The starting design was a 69-residue, three-helix minibinder directed at an IrrE N-terminal-like domain-containing protein from Bacillaceae.

Target sequence: MYTHLEDYIYELYTSIEIKIPADLDKQVIAKKLGVEIIYEEDKLFRFDKEISLIRSDVRQEWMDFGHEIGHYLRHCGCQLNMHRLFIDLQEWQANNFAYHFCVPTFMLDNLYNYKIYDIMQLFNVDYDFAYTRLEMHKSKMLTGGYFNEAYLTRA

Starting sequence: QNELIRQLRQLIDFAEEYLEYGPEEKFSKEAIDNAIFFAKISREDFEDDPEIVALSEEIISLLEMMKAQ

Helix 1 of the binder lay along the target from His83 to Trp92, with the binder's Leu11 seated against a hydrophobic patch formed by target Leu85, Phe86 and Leu89. Helix 2 covered more polar ground, where its Ser42 hydrogen-bonded to target Gln93 and its Asp45 formed a salt bridge with target Arg74. All structures and binding effects here were computed, and none was tested experimentally. Each candidate was built on and compared with the reference, the best design up to that point.

Modeling suggested that Gln7→Tyr/Gln10→His/Phe46→His hindered recognition of the target. The original side chains had rested on target Asp88, Leu85 and Trp92, respectively. The candidate could not be placed reliably on the target, and no single mutation could be blamed.

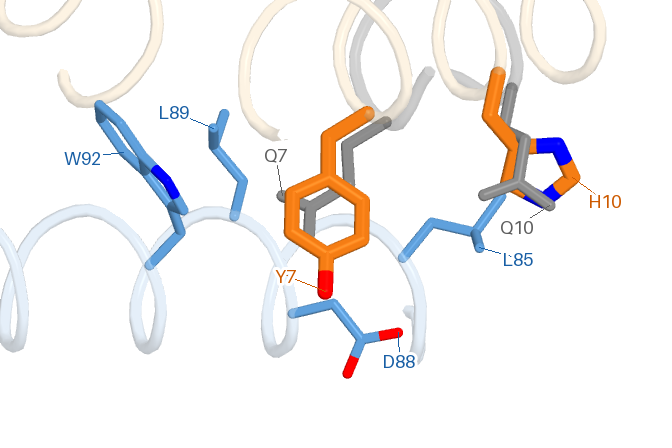
Gln7→Tyr/Gln10→His near target Leu85, Asp88, Leu89 and Trp92, with old side chains in gray, new ones in orange and target residues in blue. Only one of the repeated predictions is pictured each time, with dashes for its possible hydrogen bonds; the text goes by what most predictions agree on, which may be fewer bonds.

Glu3→Tyr, applied to the starting design, yielded what was predicted to be a looser binder. Glu3 had leaned on target Trp92. A tyrosine might in principle stack on that ring, but no trustworthy bound arrangement emerged to show what it did.

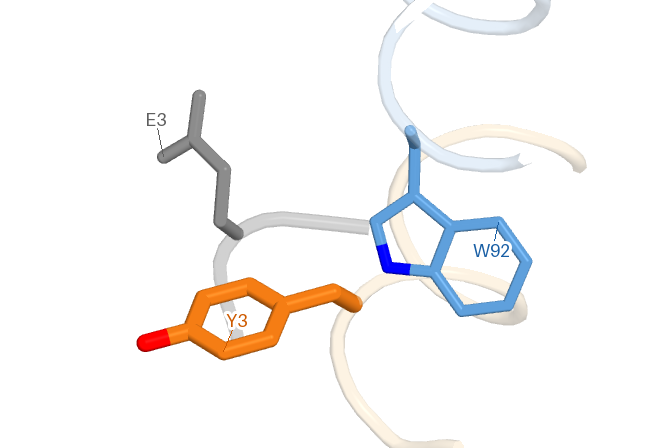
Glu3→Tyr beside target Trp92.

When Leu63→Phe was modeled, the complex was destabilized. Leu63 had reached from binder helix 3 to target Phe86, and after the mutation the binding mode was uncertain. The larger, rigid ring may have been hard to accommodate between the helices and the target.

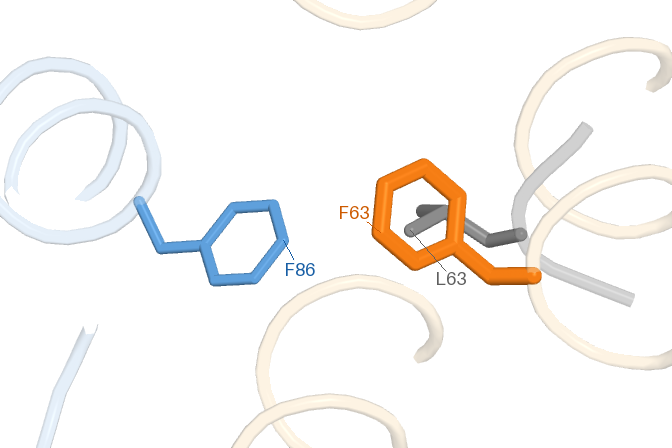
Leu63→Phe beside target Phe86.

For this binder, Phe37→Lys was predicted to help binding. Phe37, on helix 2, had only grazed target Arg74, and the lysine found no lasting partner, so direct contacts did not explain the gain. A charged side chain may simply have suited this peripheral position better than a hydrophobic one. The candidate became the reference.

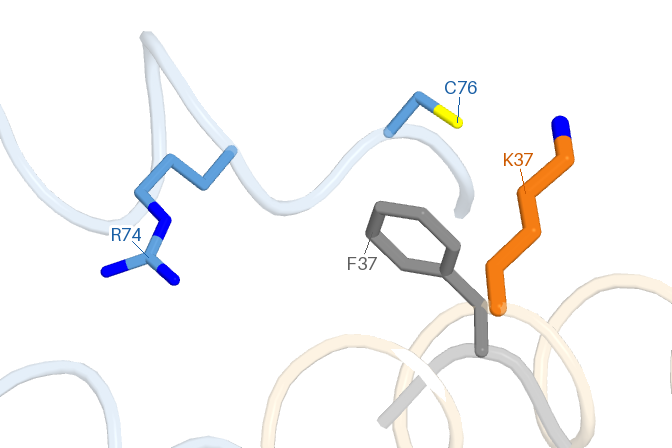
Phe37→Lys near target Arg74 and Cys76.

Phe14→Asp/Lys37→Gly/Asp49→Asn yielded a binder expected to grip the target far less firmly than the reference, with no well-defined complex. Of the replaced residues, only Phe14 had made steady contact, covering target His83 and Leu85. Exchanging that ring for a charge could have been costly, and glycine could have loosened helix 2, but these effects were not separated.

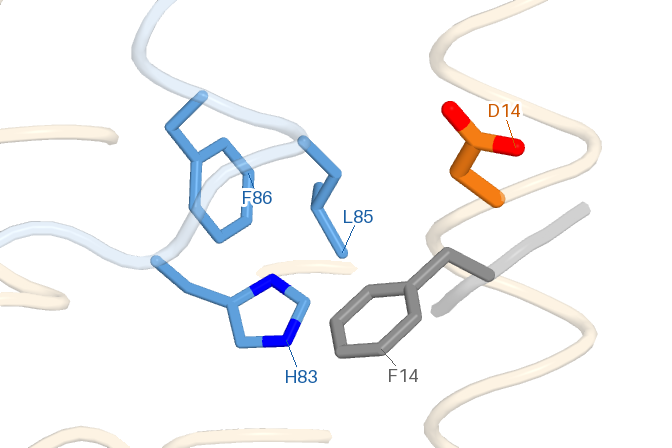
Phe14→Asp near target His83, Leu85 and Phe86.

The model suggested that Glu3→Val/Leu11→Ile/Ile41→Asn severely hindered recognition. The mutations touched separate parts of the interface: Glu3 had met target Trp92, Leu11 the hydrophobic patch, and Ile41 target Arg74 and Gln93. Without a reliable structure, the loss could be assigned only to the combination.

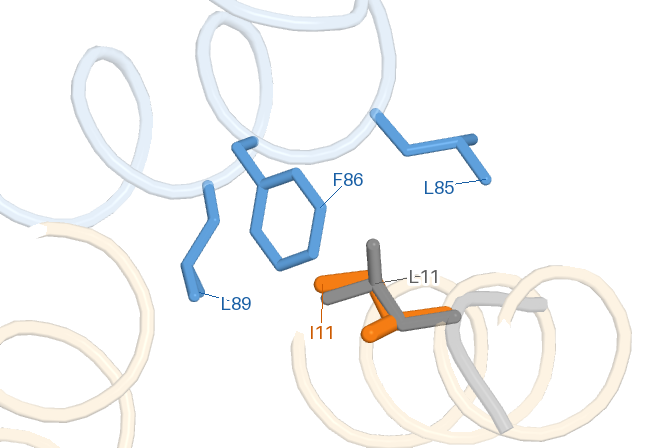
Leu11→Ile near target Leu85, Phe86 and Leu89.

Leu11→Tyr, applied to the reference, yielded a far looser binder in the prediction. Leucine had nestled against target Leu85, Phe86 and Leu89, whereas the tyrosine variant had no convincing placement. The ring may have been too bulky for the interface as it was then packed.

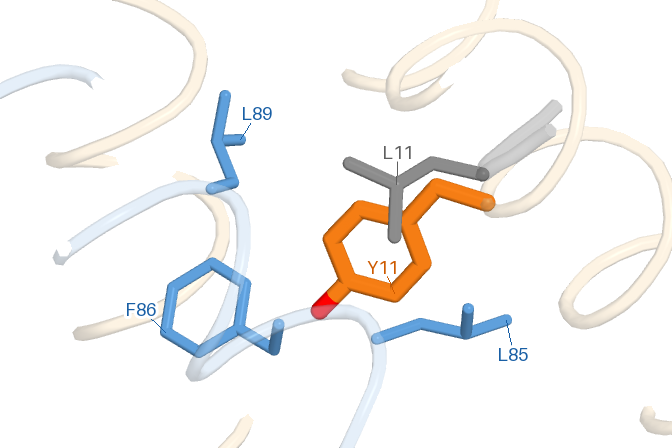
Leu11→Tyr with target Leu85, Phe86 and Leu89.

When Asp49→Met was modeled, the stability of the complex was essentially unaffected. Neither side chain at this binder loop position engaged the target consistently, which probably explained why losing the charge mattered so little. The reference kept Asp49.

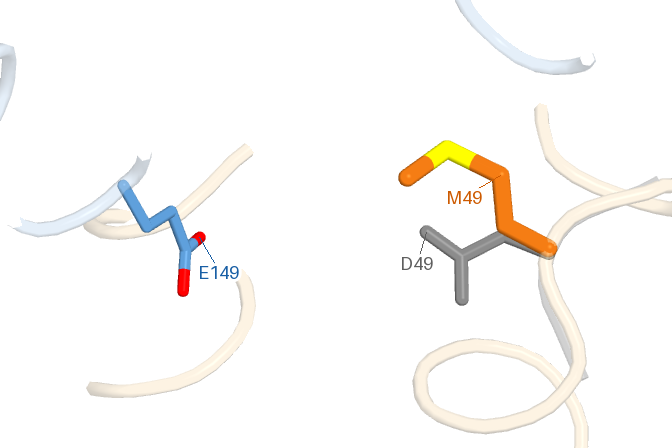
Asp49→Met shown with target Glu149.

For this binder, Leu11→Phe was computed to hinder binding greatly. Again an aromatic ring replaced the leucine on the target's hydrophobic patch, and again no dependable complex resulted. Since phenylalanine lacks tyrosine's hydroxyl, size or shape seemed the likelier difficulty in this background.

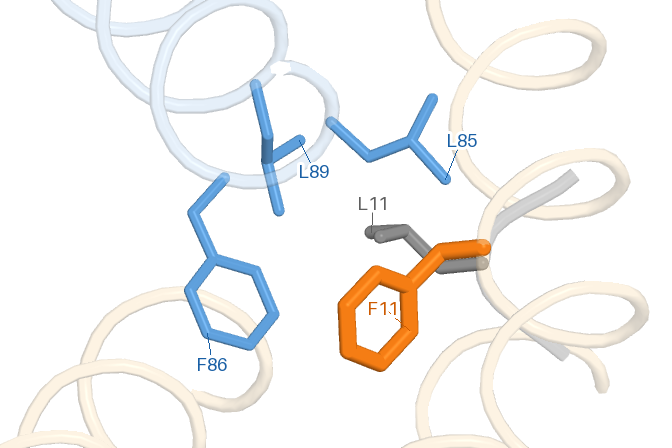
Leu11→Phe with target Leu85, Phe86 and Leu89.

Leu11→Ile alone yielded a binder predicted to grip the target more firmly than the reference. Isoleucine kept the contacts with target Leu85, Phe86 and Leu89, and binder Leu8 now also settled against target Leu89. Moving the branch point without adding volume apparently let helix 1 fit more closely. Ile11 was carried forward, and the result suggested that the earlier loss involving it had depended on Glu3→Val, Ile41→Asn or both.

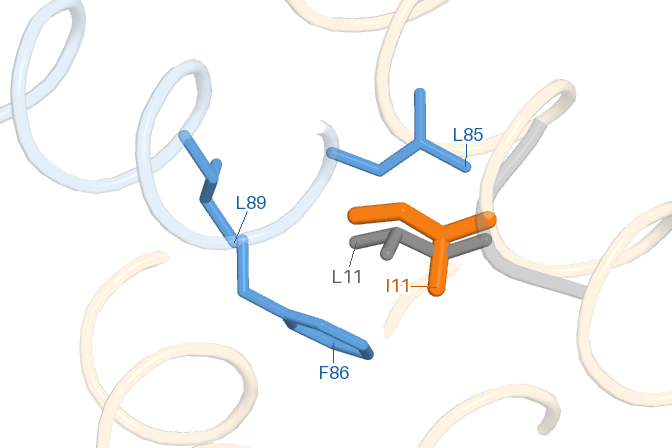
Leu11→Ile facing target Leu85, Phe86 and Leu89.

Modeling suggested that Lys37→Met hindered recognition. In the current reference the lysine just brushed target Cys76, while methionine lay properly against it, so closer contact did not bring a better result. Together with the original phenylalanine, this pointed to a preference for a polar or charged residue here, and Lys37 stayed.

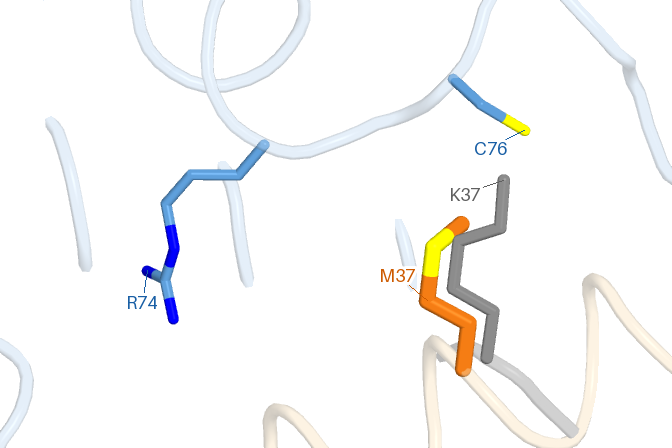
Lys37→Met near target Arg74 and Cys76.

Gln7→Glu, applied to the reference, yielded a looser binder by computation. Both side chains rested against target Asp88 from helix 1. As they are nearly identical in shape, the likely cost was placing a negative charge beside the target's carboxylate.

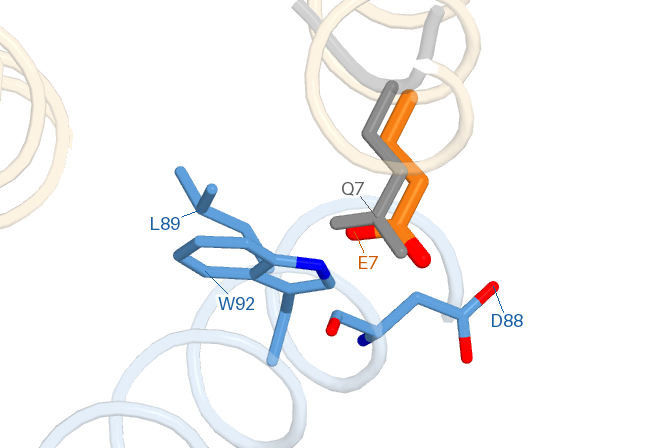
Gln7→Glu near target Asp88, Leu89 and Trp92.

When Phe38→Leu was modeled, the complex was greatly stabilized. From helix 2, Phe38 had contacted target His75, Met82 and Gln90, with a backbone hydrogen bond to target Gln93. Leucine exchanged target Met82 for Phe86 and kept the rest. Elsewhere, binder Gln7 gained a hydrogen bond to the backbone of target Leu89, and binder Phe27 reached target Phe86. These wider changes suggested that the smaller side chain let the whole binder sit closer. This candidate became the reference.

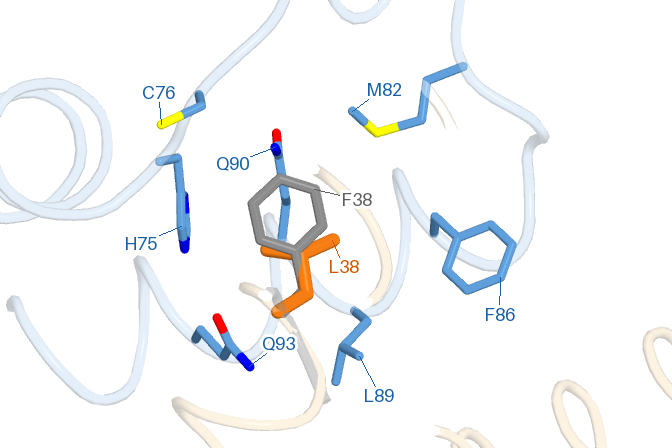
Phe38→Leu among target His75, Met82, Phe86, Gln90 and Gln93.

For this binder, Leu4→Trp was predicted to hinder binding. Leu4 had touched only target Trp92, whereas tryptophan also spread over target Leu89, Gln93 and Asn96. Binder Asp45 and Glu47 picked up contacts near the target's N-terminus as well. However, binder Gln7 and Leu8 lost their hold on target Leu89, and binder Phe27 left target Phe86. The large ring seemed to have shifted the binder away from more valuable interactions, and Leu4 was retained.

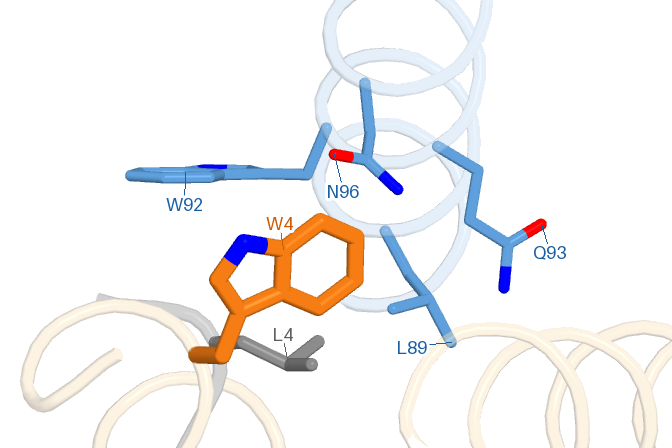
Leu4→Trp near target Leu89, Trp92, Gln93 and Asn96.

Glu3→Asp yielded a binder expected to grip the target about as firmly as the reference. The shorter side chain kept the charge but only skimmed target Trp92, implying that close packing from this position contributed little. Glu3 remained.

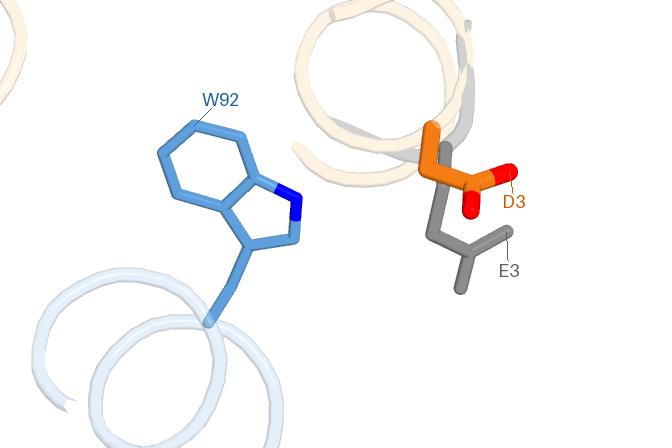
Glu3→Asp beside target Trp92.

The model suggested that Gln1→Ser/Leu38→Asp/Glu44→Asn enhanced recognition. Asp38 gave up leucine's contacts with target His75 and Phe86, but stayed against target Gln90, added a hydrogen bond to it and preserved the backbone bond to target Gln93. Ser1 lost a marginal contact with target Trp92, and Asn44 still met target His4 without glutamate's hydrogen bond. Binder Lys37 also came to rest on target Cys76. The new bond to the glutamine's amide was a plausible source of the gain, though no candidate isolated it. All three mutations entered the reference.

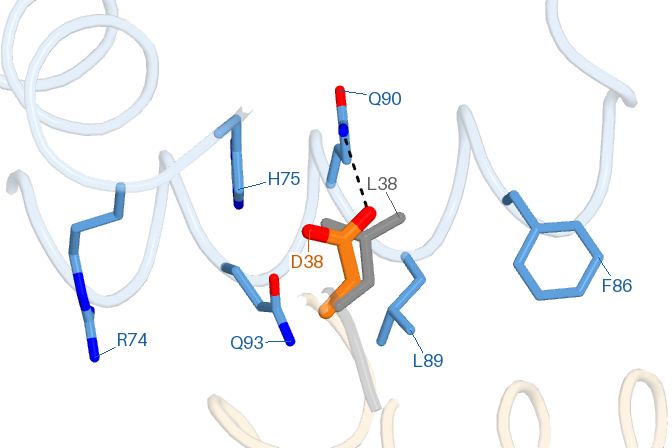
Leu38→Asp among target Arg74, His75, Phe86, Gln90 and Gln93.

Ile11→Tyr, applied to this binder, yielded one predicted to be roughly equivalent to the reference. Tyrosine covered target Leu85 and Phe86 but not Leu89, and binder Leu8, Gln10 and Phe14 lost contact with target Leu89, Leu85 and Phe86, respectively. Tyrosine here had been very costly earlier, so its effect evidently depended on the surrounding sequence. Removing the binder's bulky Phe38 may have made room for it. Ile11 was kept.

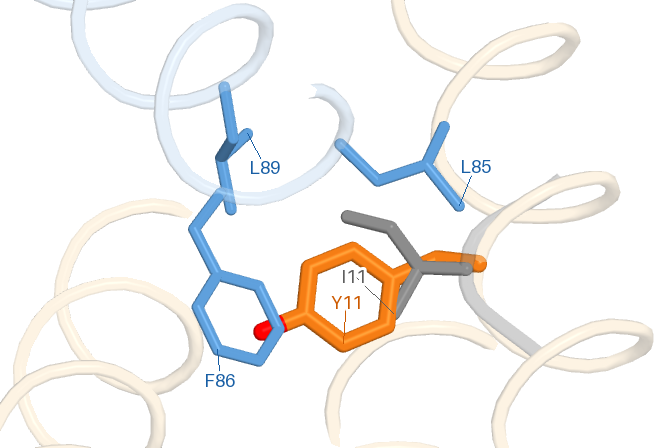
Ile11→Tyr with target Leu85, Phe86 and Leu89.

The best design overall differed from the start by Gln1→Ser/Leu11→Ile/Phe37→Lys/Phe38→Asp/Glu44→Asn. It was predicted to bind far better than the starting design, and its interface was modeled with confidence.

Final sequence: SNELIRQLRQIIDFAEEYLEYGPEEKFSKEAIDNAIKDAKISRNDFEDDPEIVALSEEIISLLEMMKAQ

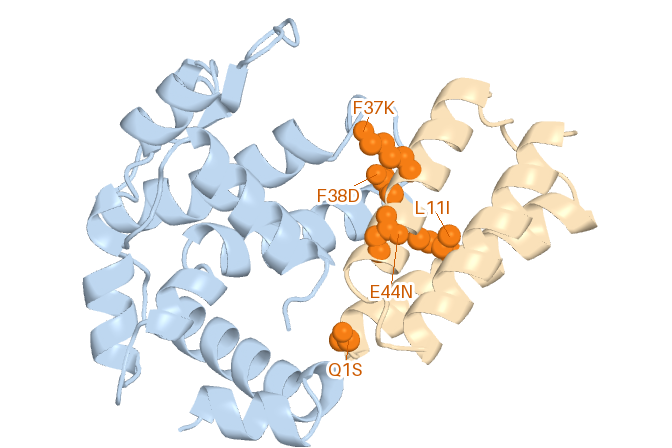
The whole final complex, with the target in pale blue, the binder in pale orange and side chains that differ from the start as orange spheres.

Taken together, the predictions favored a binder that covered target Leu85, Phe86 and Leu89 with well-fitted hydrophobic side chains. Isoleucine was preferred to leucine at binder position 11, and it was supported by binder Leu8, Phe14 and Phe27, while binder Leu4 and Phe46 lay against target Trp92. On helix 2, the largest gain came from making position 38 smaller than phenylalanine. Leucine served there, as did a hydrogen-bonding aspartate introduced with two other mutations. The polar links from binder Ser42 and Asp45 to target Gln93 and Arg74 persisted in the best design, although neither position was varied.

The predictions also favored neutral glutamine at binder position 7 and lysine at position 37. They argued against a negative charge beside target Asp88, hydrophobic residues at binder position 37, and the aromatic replacements tried at positions 3, 4 and 63. A ring at position 11 was at best tolerated, and only in a design that no longer had Phe38. On this target, a side chain that let its neighbors settle into place tended to fare better in the models than a larger one that touched more surface itself.